User: The target is a secretion system C-terminal sorting domain-containing protein from Paracoccaceae.

Target sequence: MSTVVSGVAFAGSDDTQITLESYDGTLFLVGQLDDVKNGFYLIDVEGLGVLTVDTTKVICNGSACPSSS

Starting antibody Fv, with each chain numbered sequentially: VH: QVQLQESGPGLVAPSQSLSITCTVSGFSLTDSIINWVRQPPGKGLEWLGMILDERATTYNSALKSRLSISKDNSKSQVFLKMNSLHTDDTARYYCARFENSELLYWGQGTTLTVSS VL: DIVLTQSPASLSASVGETVTITCRASGNVGSSVAWYQQKQGKSPQLLVYSASNLADGVPSRFSGSGSGTQYSLKINSLQPEDFGSYYCQHDFYTPYTFGGGTKLEIK

Modelled complex:
């Protein structure tokens, strides 16, 4: 939960952490969502840096996830 | 019809730089995802990198200090640049397009020989 | 980086036989494994995606399976056009990597 006082507030969420779960349910990536570009999540995973993950291969969980449709 | 065609210098001396061009047709490059893959003679495939746009490029970890991928959407061209060439960089170089998150369309490849 | 170890590196088989090629990943890849066929002198062609889905136009004698770190490509009733090299590739997150390849030769 971020505060409005501590910086630029973004509508919808103060928390950029997400969990990406593979569709087979066996692999989870937890990290901060940096961006979503051309069908890929850019996720900053501690110890691994920014990873590029195909959005079609994962279920995104967390308030920072883009709205699914 | 979807086509990708690689073109490059053919022969380059060690320590020099490489530029290979992938020219595409039959689809719009603007929203397309292009990968580069190479294959040394008689050996397996090695993924080199992928470009989504100018700000979303990712590379093979062992080669990333020497690689640059860029594109010009208006010319339907993707460029692979590699510095500080070694004889180990001798290979056939392919560009390939993602379709439904897989490398469905491949160019014919262009051969680069790095030799004195 | 994920390392994919294919086995065998080469394999001889006769037309009509069934063969299995394996691909072991150094870490979990979430079933995001593709298989490619490369005939001599040609570009690779996609056979299987997401571990078990056949690409359009691929004959049903090909099948993929696996999860976690262990994946397989099976070719039933081998045909003359199936001889060539086969590569697994993981593509869950970058960098993507290919296996070392399996050369399938006619016995």
């Amino acid at each position: 939960m971020s505060t409005v006082v501590s910086g630029v507030a973004f509508a919808g969420s103060d928390d950029t952490q997400i969990t990406l779960e593979s569709y087979d349910g066996t692999l989870f990536l937890v990290g901060q969502l940096d961006d979503v570009k051309n069908g890929f999540y850019l996720i900053d995973v501690e110890g691994l840096g920014v990873l590029t993950v195909d959005t079609t291969k994962v279920i995104c969980n967390g308030s920072a996830c883009p709205s699914s449709s | 019809q979807v086509q990708l065609q690689e073109s490059g210098p053919g022969l380059v001396a060690p320590s020099q730089s490489l530029s290979i061009t992938c020219t595409v047709s039959g689809f719009s490059l603007t929203d397309s995802i292009i990968n580069w893959v190479r294959q040394p003679p008689g050996k397996g495939l090695e993924w080199l990198g992928m470009i989504l746009d100018e700000r979303a490029t990712t590379y093979n970890s062992a080669l990333k200090s020497r690689l640059s991928i860029s594109k010009d959407n208006s010319k339907s061209q993707v460029f692979l640049k590699m510095n500080s060439l070694h004889t180990d960089d001798t290979a056939r170089y392919y560009c390939a397009r993602f379709e439904n998150s897989e490398l469905l369309y491949w160019g014919q490849g262009t051969t680069l020989t790095v030799s004195s | 980086d994920i390392v994919l170890t294919q086995s065998p590196a080469s394999l001889s088989a006769s037309v009509g036989e069934t063969v299995t090629i394996t691909c072991r990943a150094s870490g979990n890849v979430g079933s995001s494994v593709a298989w490619y066929q490369q005939k001599q002198g040609k570009s690779p062609q996609l056979l299987v995606y997401s571990a078990s889905n056949l690409a359009d136009g691929v004959p049903s004698r090909f099948s993929g399976s696996g999860s976690g770190t262990q994946y397989s490509l099976k070719i039933n009733s081998l045909q003359p056009e199936d001889f060539g090299s086969y590569y697994c590739q993981h593509d869950f997150y970058t960098p993507y990597t290919f296996g070392g390849g399996t050369k399938l030769e006619i016995k």

Reply: Every structure here, and every verdict on whether binding rises, falls or holds, comes from computation rather than measurement.

User: Take L:S32D/L:Y96L, where L: marks the light chain, H: the heavy chain, and target residues have no prefix. L:Ser32 only grazes Lys57, and L:Tyr96 only grazes Phe40. Is the predicted effect on affinity positive, negative, or null?

Reply: Strongly negative. The variant has no reliable modelled pose, so there are no new contacts to read. The light touches of the old residues don't explain so large a drop, and neither substitution can be singled out. The starting design remains the current lead.

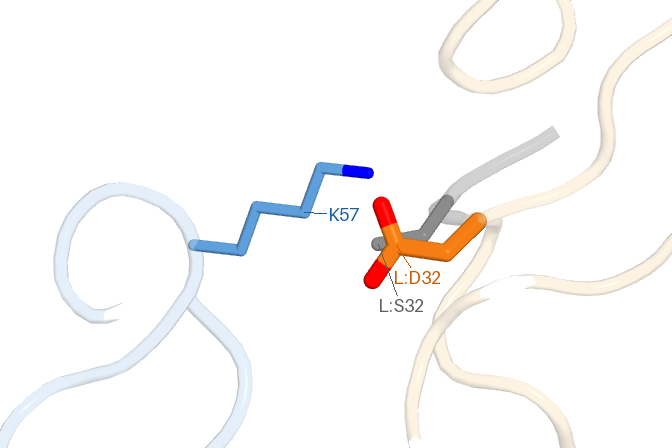
L:S32D beside target Lys57, with the old side chain gray, the new one orange and target residues blue. Here and below, any dashes link polar atoms that lie close in one sampled model; the text follows the consensus of the predictions, so the two can differ.

User: In L:N28D/L:Y93L, the original L:Asn28 hydrogen-bonds to the side chain and backbone of Thr26 and rests against Leu27, while L:Tyr93 lies on Leu51. How does this rate as a modification?

Reply: Most likely very harmful, by prediction, and it is dropped. Again the model cannot place the antibody with confidence. Aspartate lacks asparagine's hydrogen-bond donor, and leucine offers less surface than tyrosine, but this variant alone can't say which matters.

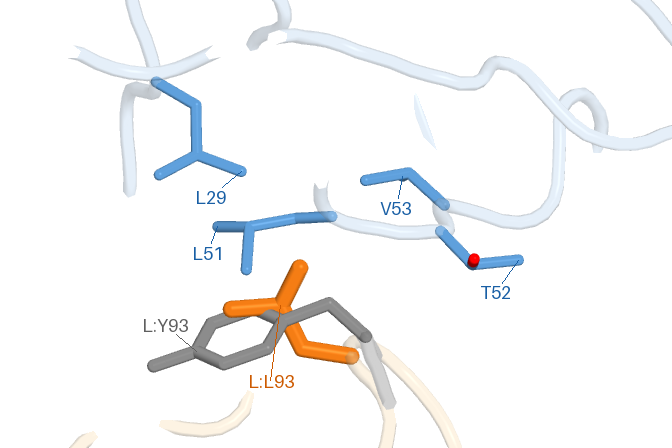
L:Y93L with target Leu29, Leu51, Thr52 and Val53.

User: H:Ile33, in CDR-H1, sits against Asn38 and Phe40. Would the H:I33V variant be expected to lose grip on the target?

Reply: No, its predicted grip stays about the same, and the current lead stands. Valine keeps Phe40 but lets go of Asn38, which gains a hydrogen bond from the H:Thr30 backbone. H:Met50 now meets Thr52, and H:Asp53 replaces H:Ala56 in packing against Lys37. These small exchanges probably cancel.

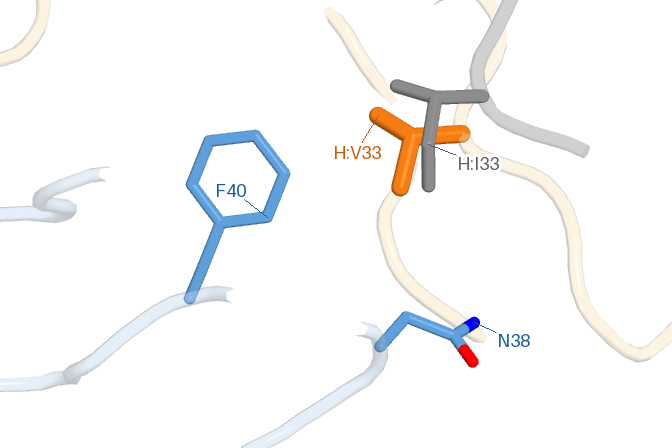
H:I33V with target Asn38 and Phe40.

User: What about L:S32E/L:F92L? L:Ser32 has only its faint contact with Lys57, whereas L:Phe92 in CDR-L3 spreads across Ser22, Leu27, Leu29, Lys57 and Val58. Does the pair improve complementarity in the model?

Reply: Yes, predicted binding improves, and this becomes the current lead. L:Glu32 lies along Lys57 and forms a salt bridge with it, joining those from L:Asp91 and H:Glu102. L:Leu92 only brushes its neighbors, while the H:Ser101 backbone gains a hydrogen bond to Lys57 and L:Tyr93 reaches Val53. Glutamate's reach may suit this lysine, and a smaller residue at L:92 may leave it room, but the two effects can't be separated.

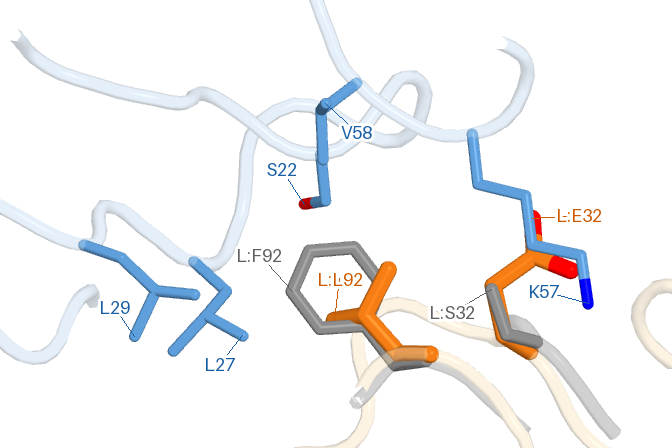
L:F92L and L:S32E with target Ser22, Leu27, Leu29, Lys57 and Val58.

User: Consider H:S101E/L:D91S. H:Ser101 in CDR-H3 hydrogen-bonds to Asp54 and Thr56, and L:Asp91 makes its salt bridge to Lys57. Both also bond to that lysine through their backbones. Is this variant a stronger binder?

Reply: No, it is predicted to be much weaker and is set aside. Both backbone bonds survive, but H:Glu101 merely packs against Lys57, with no bond to Asp54 or Thr56. L:Ser91 trades the salt bridge for a neutral hydrogen bond. Either loss could be costly, and an acid near Asp54 may add repulsion.

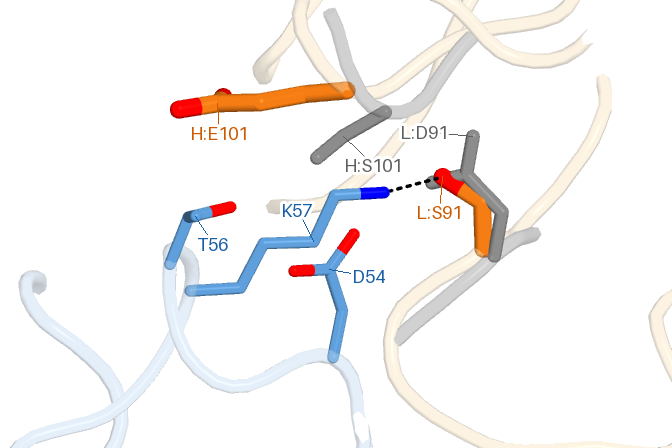
H:S101E and L:D91S with target Asp54, Thr56 and Lys57.

User: L:Leu92 makes only glancing contact with Leu27, Thr52, Val53, Asp54, Lys57 and Val58. Is the L:L92I variant predicted to be the better binder here?

Reply: Yes, predicted better, so it becomes the current lead. Isoleucine settles against Leu27, and neighboring L:Tyr93 exchanges Val53 for Leu29. As the two side chains are isomers, shape is the likely reason: branching nearer the backbone seems to fit these target strand leucines better.

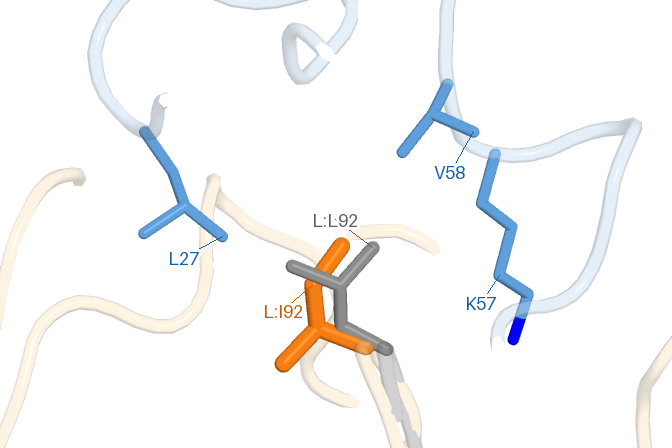
L:L92I with target Leu27, Lys57 and Val58.

User: L:Ser31 in CDR-L1 rests on Asp24, in a target loop, and hydrogen-bonds to it through both side chain and backbone. Is the computed effect of L:S31G positive, negative, or null?

Reply: Essentially null, so the serine stays. Glycine keeps only the backbone bond to Asp24, and L:Thr94 loses a hydrogen bond to the Thr52 backbone. The serine hydroxyl apparently adds little, perhaps because water can replace it.

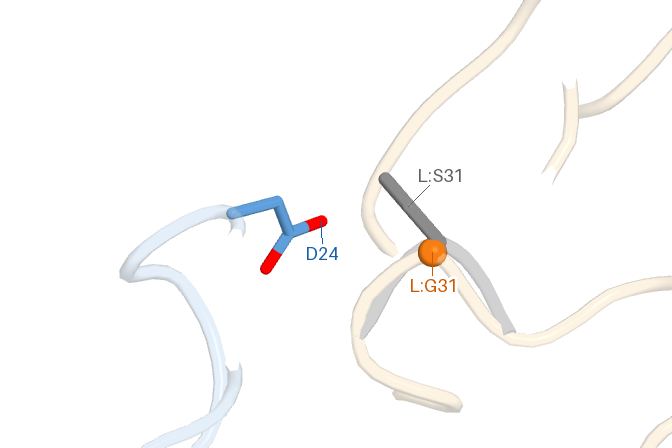
L:S31G with target Asp24.

User: L:Tyr93 now lies across Leu29 and Leu51. How would you rate L:Y93W?

Reply: Harmful, most likely: predicted binding falls, and the tyrosine is kept. Tryptophan retains both leucines and adds Leu27, but the L:Ser31 backbone bond to Asp24 and the L:Thr94 bond to the Thr52 backbone disappear. The larger ring may gain its contact by nudging the light chain out of position.

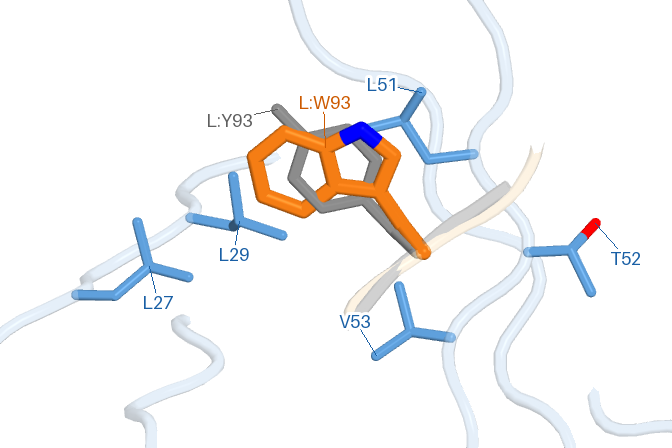
L:Y93W with target Leu27, Leu29, Leu51, Thr52 and Val53.

User: In L:N28W/L:G30S, the original L:Asn28 hydrogen-bonds to Thr26 and nestles against it and Leu27. L:Gly30 just skims Ser22, Asp24, Thr26 and Leu27. Would this variant lose grip?

Reply: Yes, its predicted grip loosens greatly, and the current lead is unchanged. L:Trp28 leaves Thr26 to pack against and hydrogen-bond with Thr3, while L:Ser30 bonds to Ser22 and Thr26. Meanwhile L:Ser31 loses its hydrogen bonds to Asp24, and H:Glu102 loses its salt bridge to Lys57. Added bulk in CDR-L1 may disturb the wider fit, though either substitution could be responsible.

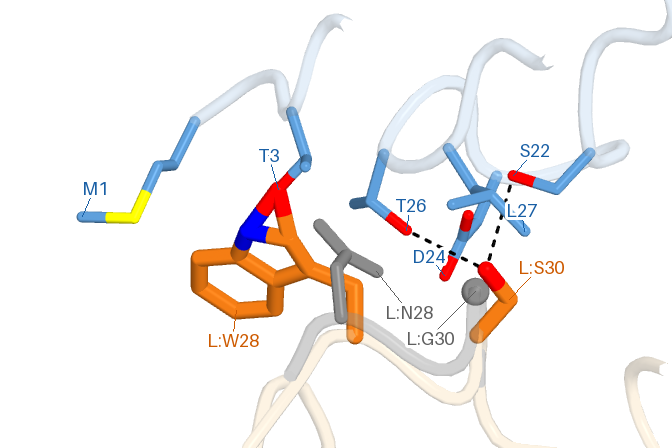
L:N28W and L:G30S with target Met1, Thr3, Ser22, Asp24, Thr26 and Leu27.

User: H:Thr30 in CDR-H1 has no consistent contact with the target. Does H:T30V improve modelled complementarity?

Reply: No, predicted binding is about unchanged, and the threonine stays. Valine comes just within reach of Asn38. The position seems too peripheral for swapping a hydroxyl for a methyl to matter.

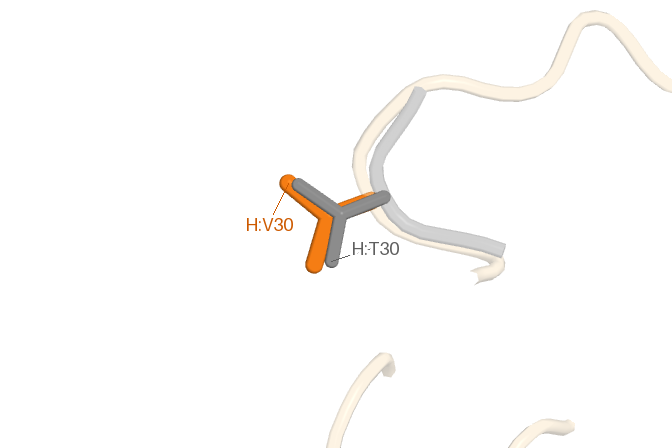
H:T30V, with no target residue near enough to be drawn.

User: Take L:Y93H, replacing the tyrosine that covers Leu29 and Leu51. Is that variant a stronger binder?

Reply: No, it is predicted to be far weaker and is not kept. Histidine holds only Leu51, and the pose shifts. L:Asn28 loses a hydrogen bond to Thr26, and L:Ser31 stops packing against Asp24. A smaller, more polar ring probably covers the leucines poorly. Together with tryptophan, this suggests a narrow preference for tyrosine's size and shape.

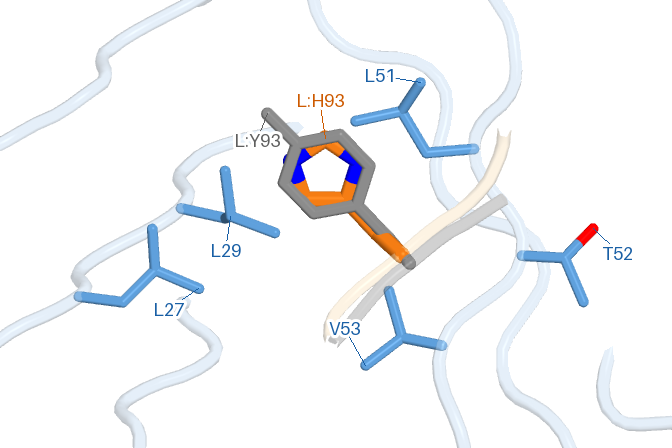
L:Y93H with target Leu27, Leu29, Leu51, Thr52 and Val53.

User: H:S101V/L:S31T changes two serines. H:Ser101 hydrogen-bonds to Asp54, Thr56 and Lys57, and L:Ser31 bonds to and rests on Asp24. Is this predicted to be the better binder?

Reply: No, predicted far worse, so both serines remain. H:Val101 loses all those bonds and merely grazes Lys57. L:Thr31 touches Asp24 without bonding to it, and L:Asn28 loses a hydrogen bond to Thr26. Both variants that replace H:Ser101 fare badly, which suggests its small hydroxyl side chain matters, but each carries a second substitution. Here, threonine's extra methyl could also be at fault.

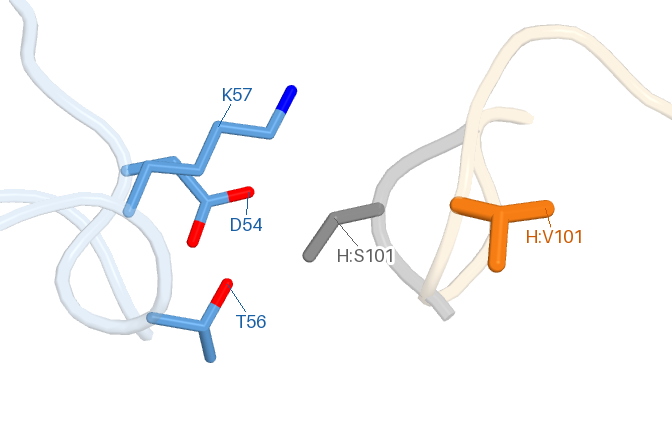
H:S101V with target Asp54, Thr56 and Lys57.

User: What about L:N28D alone? The asparagine hydrogen-bonds to the Thr26 side chain and backbone and packs against Thr26 and Leu27. Is the predicted effect positive, negative, or null?

Reply: About null, and the current lead keeps its asparagine. Aspartate retains only the Leu27 contact, so the Thr26 bonds appear dispensable. That points to L:Y93L as the likelier problem in the earlier pair, although that variant was built on the starting design.

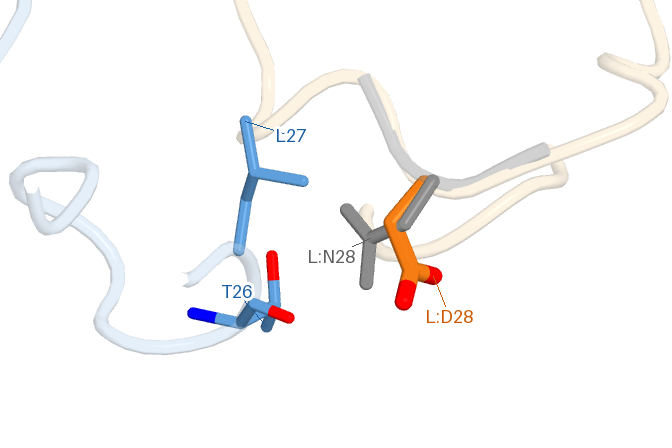
L:N28D with target Thr26 and Leu27.

User: H:Phe98 in CDR-H3 sits against Phe40 on a target strand. How does H:F98Y rate?

Reply: Beneficial, most likely: predicted binding improves, and it becomes the current lead. Tyrosine keeps the Phe40 contact and also meets Asp54, forming a hydrogen bond. The added hydroxyl probably gives that carboxylate a partner at no cost to the aromatic packing.

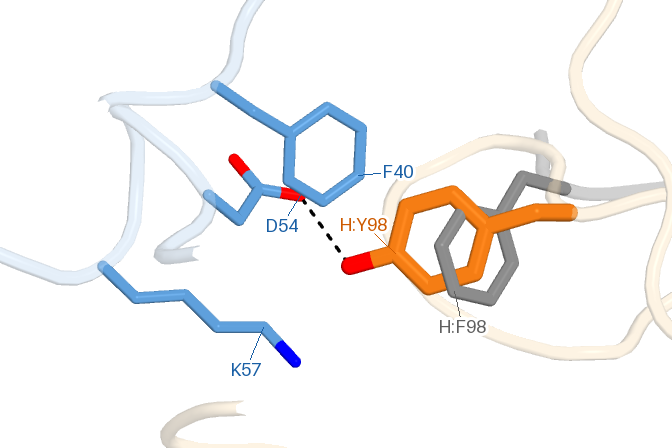
H:F98Y with target Phe40, Asp54 and Lys57.

User: H:R55K/H:T58V lies in CDR-H2. H:Arg55 places its positive charge near that of Lys37, and H:Thr58 only brushes Thr52. Would this variant lose grip?

Reply: No, its predicted grip stays about the same, and it isn't adopted. H:Lys55 has no lasting target contact. H:Val58 and H:Met50 now pack against Thr52, while H:Leu52 stops doing so. The packing may simply be redistributed, and any relief of repulsion brings no net gain in this pair.

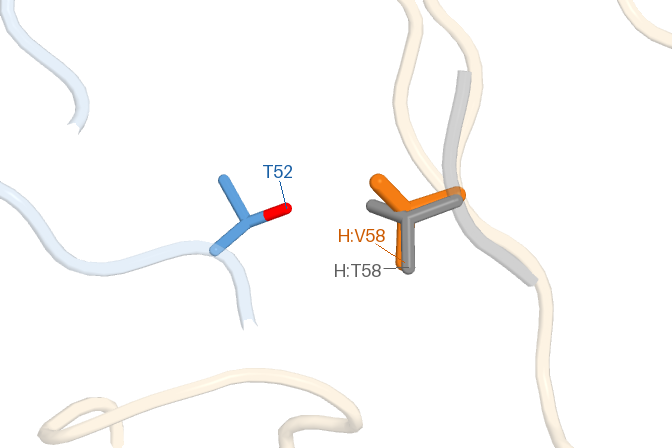
H:T58V with target Thr52.

User: Which design is best overall?

Reply: The one carrying H:F98Y/L:S32E/L:F92I, with the isoleucine reached by way of leucine. It is predicted to bind far better than the start, and its interface is modelled with confidence.

Its sequence is: VH: QVQLQESGPGLVAPSQSLSITCTVSGFSLTDSIINWVRQPPGKGLEWLGMILDERATTYNSALKSRLSISKDNSKSQVFLKMNSLHTDDTARYYCARYENSELLYWGQGTTLTVSS VL: DIVLTQSPASLSASVGETVTITCRASGNVGSEVAWYQQKQGKSPQLLVYSASNLADGVPSRFSGSGSGTQYSLKINSLQPEDFGSYYCQHDIYTPYTFGGGTKLEIK

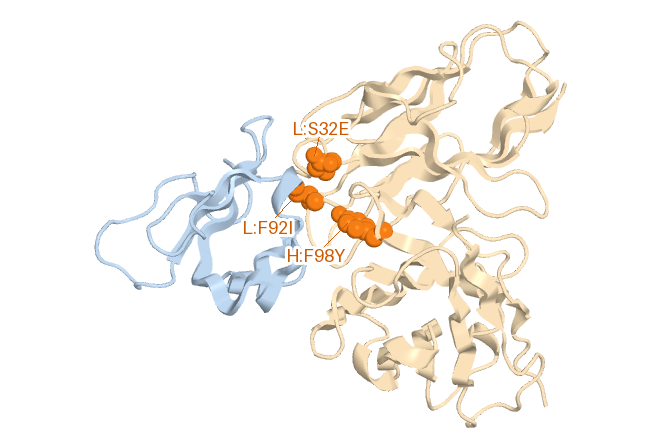
The final complex, with the target pale blue, the antibody pale orange and the side chains that differ from the start shown as orange spheres.

User: What does this target want from a binder?

Reply: The predictions favor acids around target Lys57, at L:Glu32, L:Asp91 and H:Glu102, though none of their contributions is isolated. Beside it, they favor hydroxyl donors: H:Ser101 for Asp54 and Thr56, and H:Tyr98, which bonds to Asp54 while its ring meets Phe40.

On the patch of Leu27, Leu29 and Leu51, they favor well-fitted, largely nonpolar side chains, with isoleucine over leucine at L:92 and tyrosine at L:93. H:Ile33, H:Met50 and H:Leu52 cover Phe40, H:Asp53 pairs with Lys37, and L:Thr94 hydrogen-bonds to the Thr52 backbone.

Modest substitutions at H:30, H:33, H:55 with H:58, L:28 and L:31 leave predicted binding about level. The predictions argue against tryptophan or histidine at L:93, and probably leucine too. On the weaker evidence of paired substitutions, they also argue against replacing H:Ser101 or L:Asp91, crowding CDR-L1, or combining L:S32D with L:Y96L.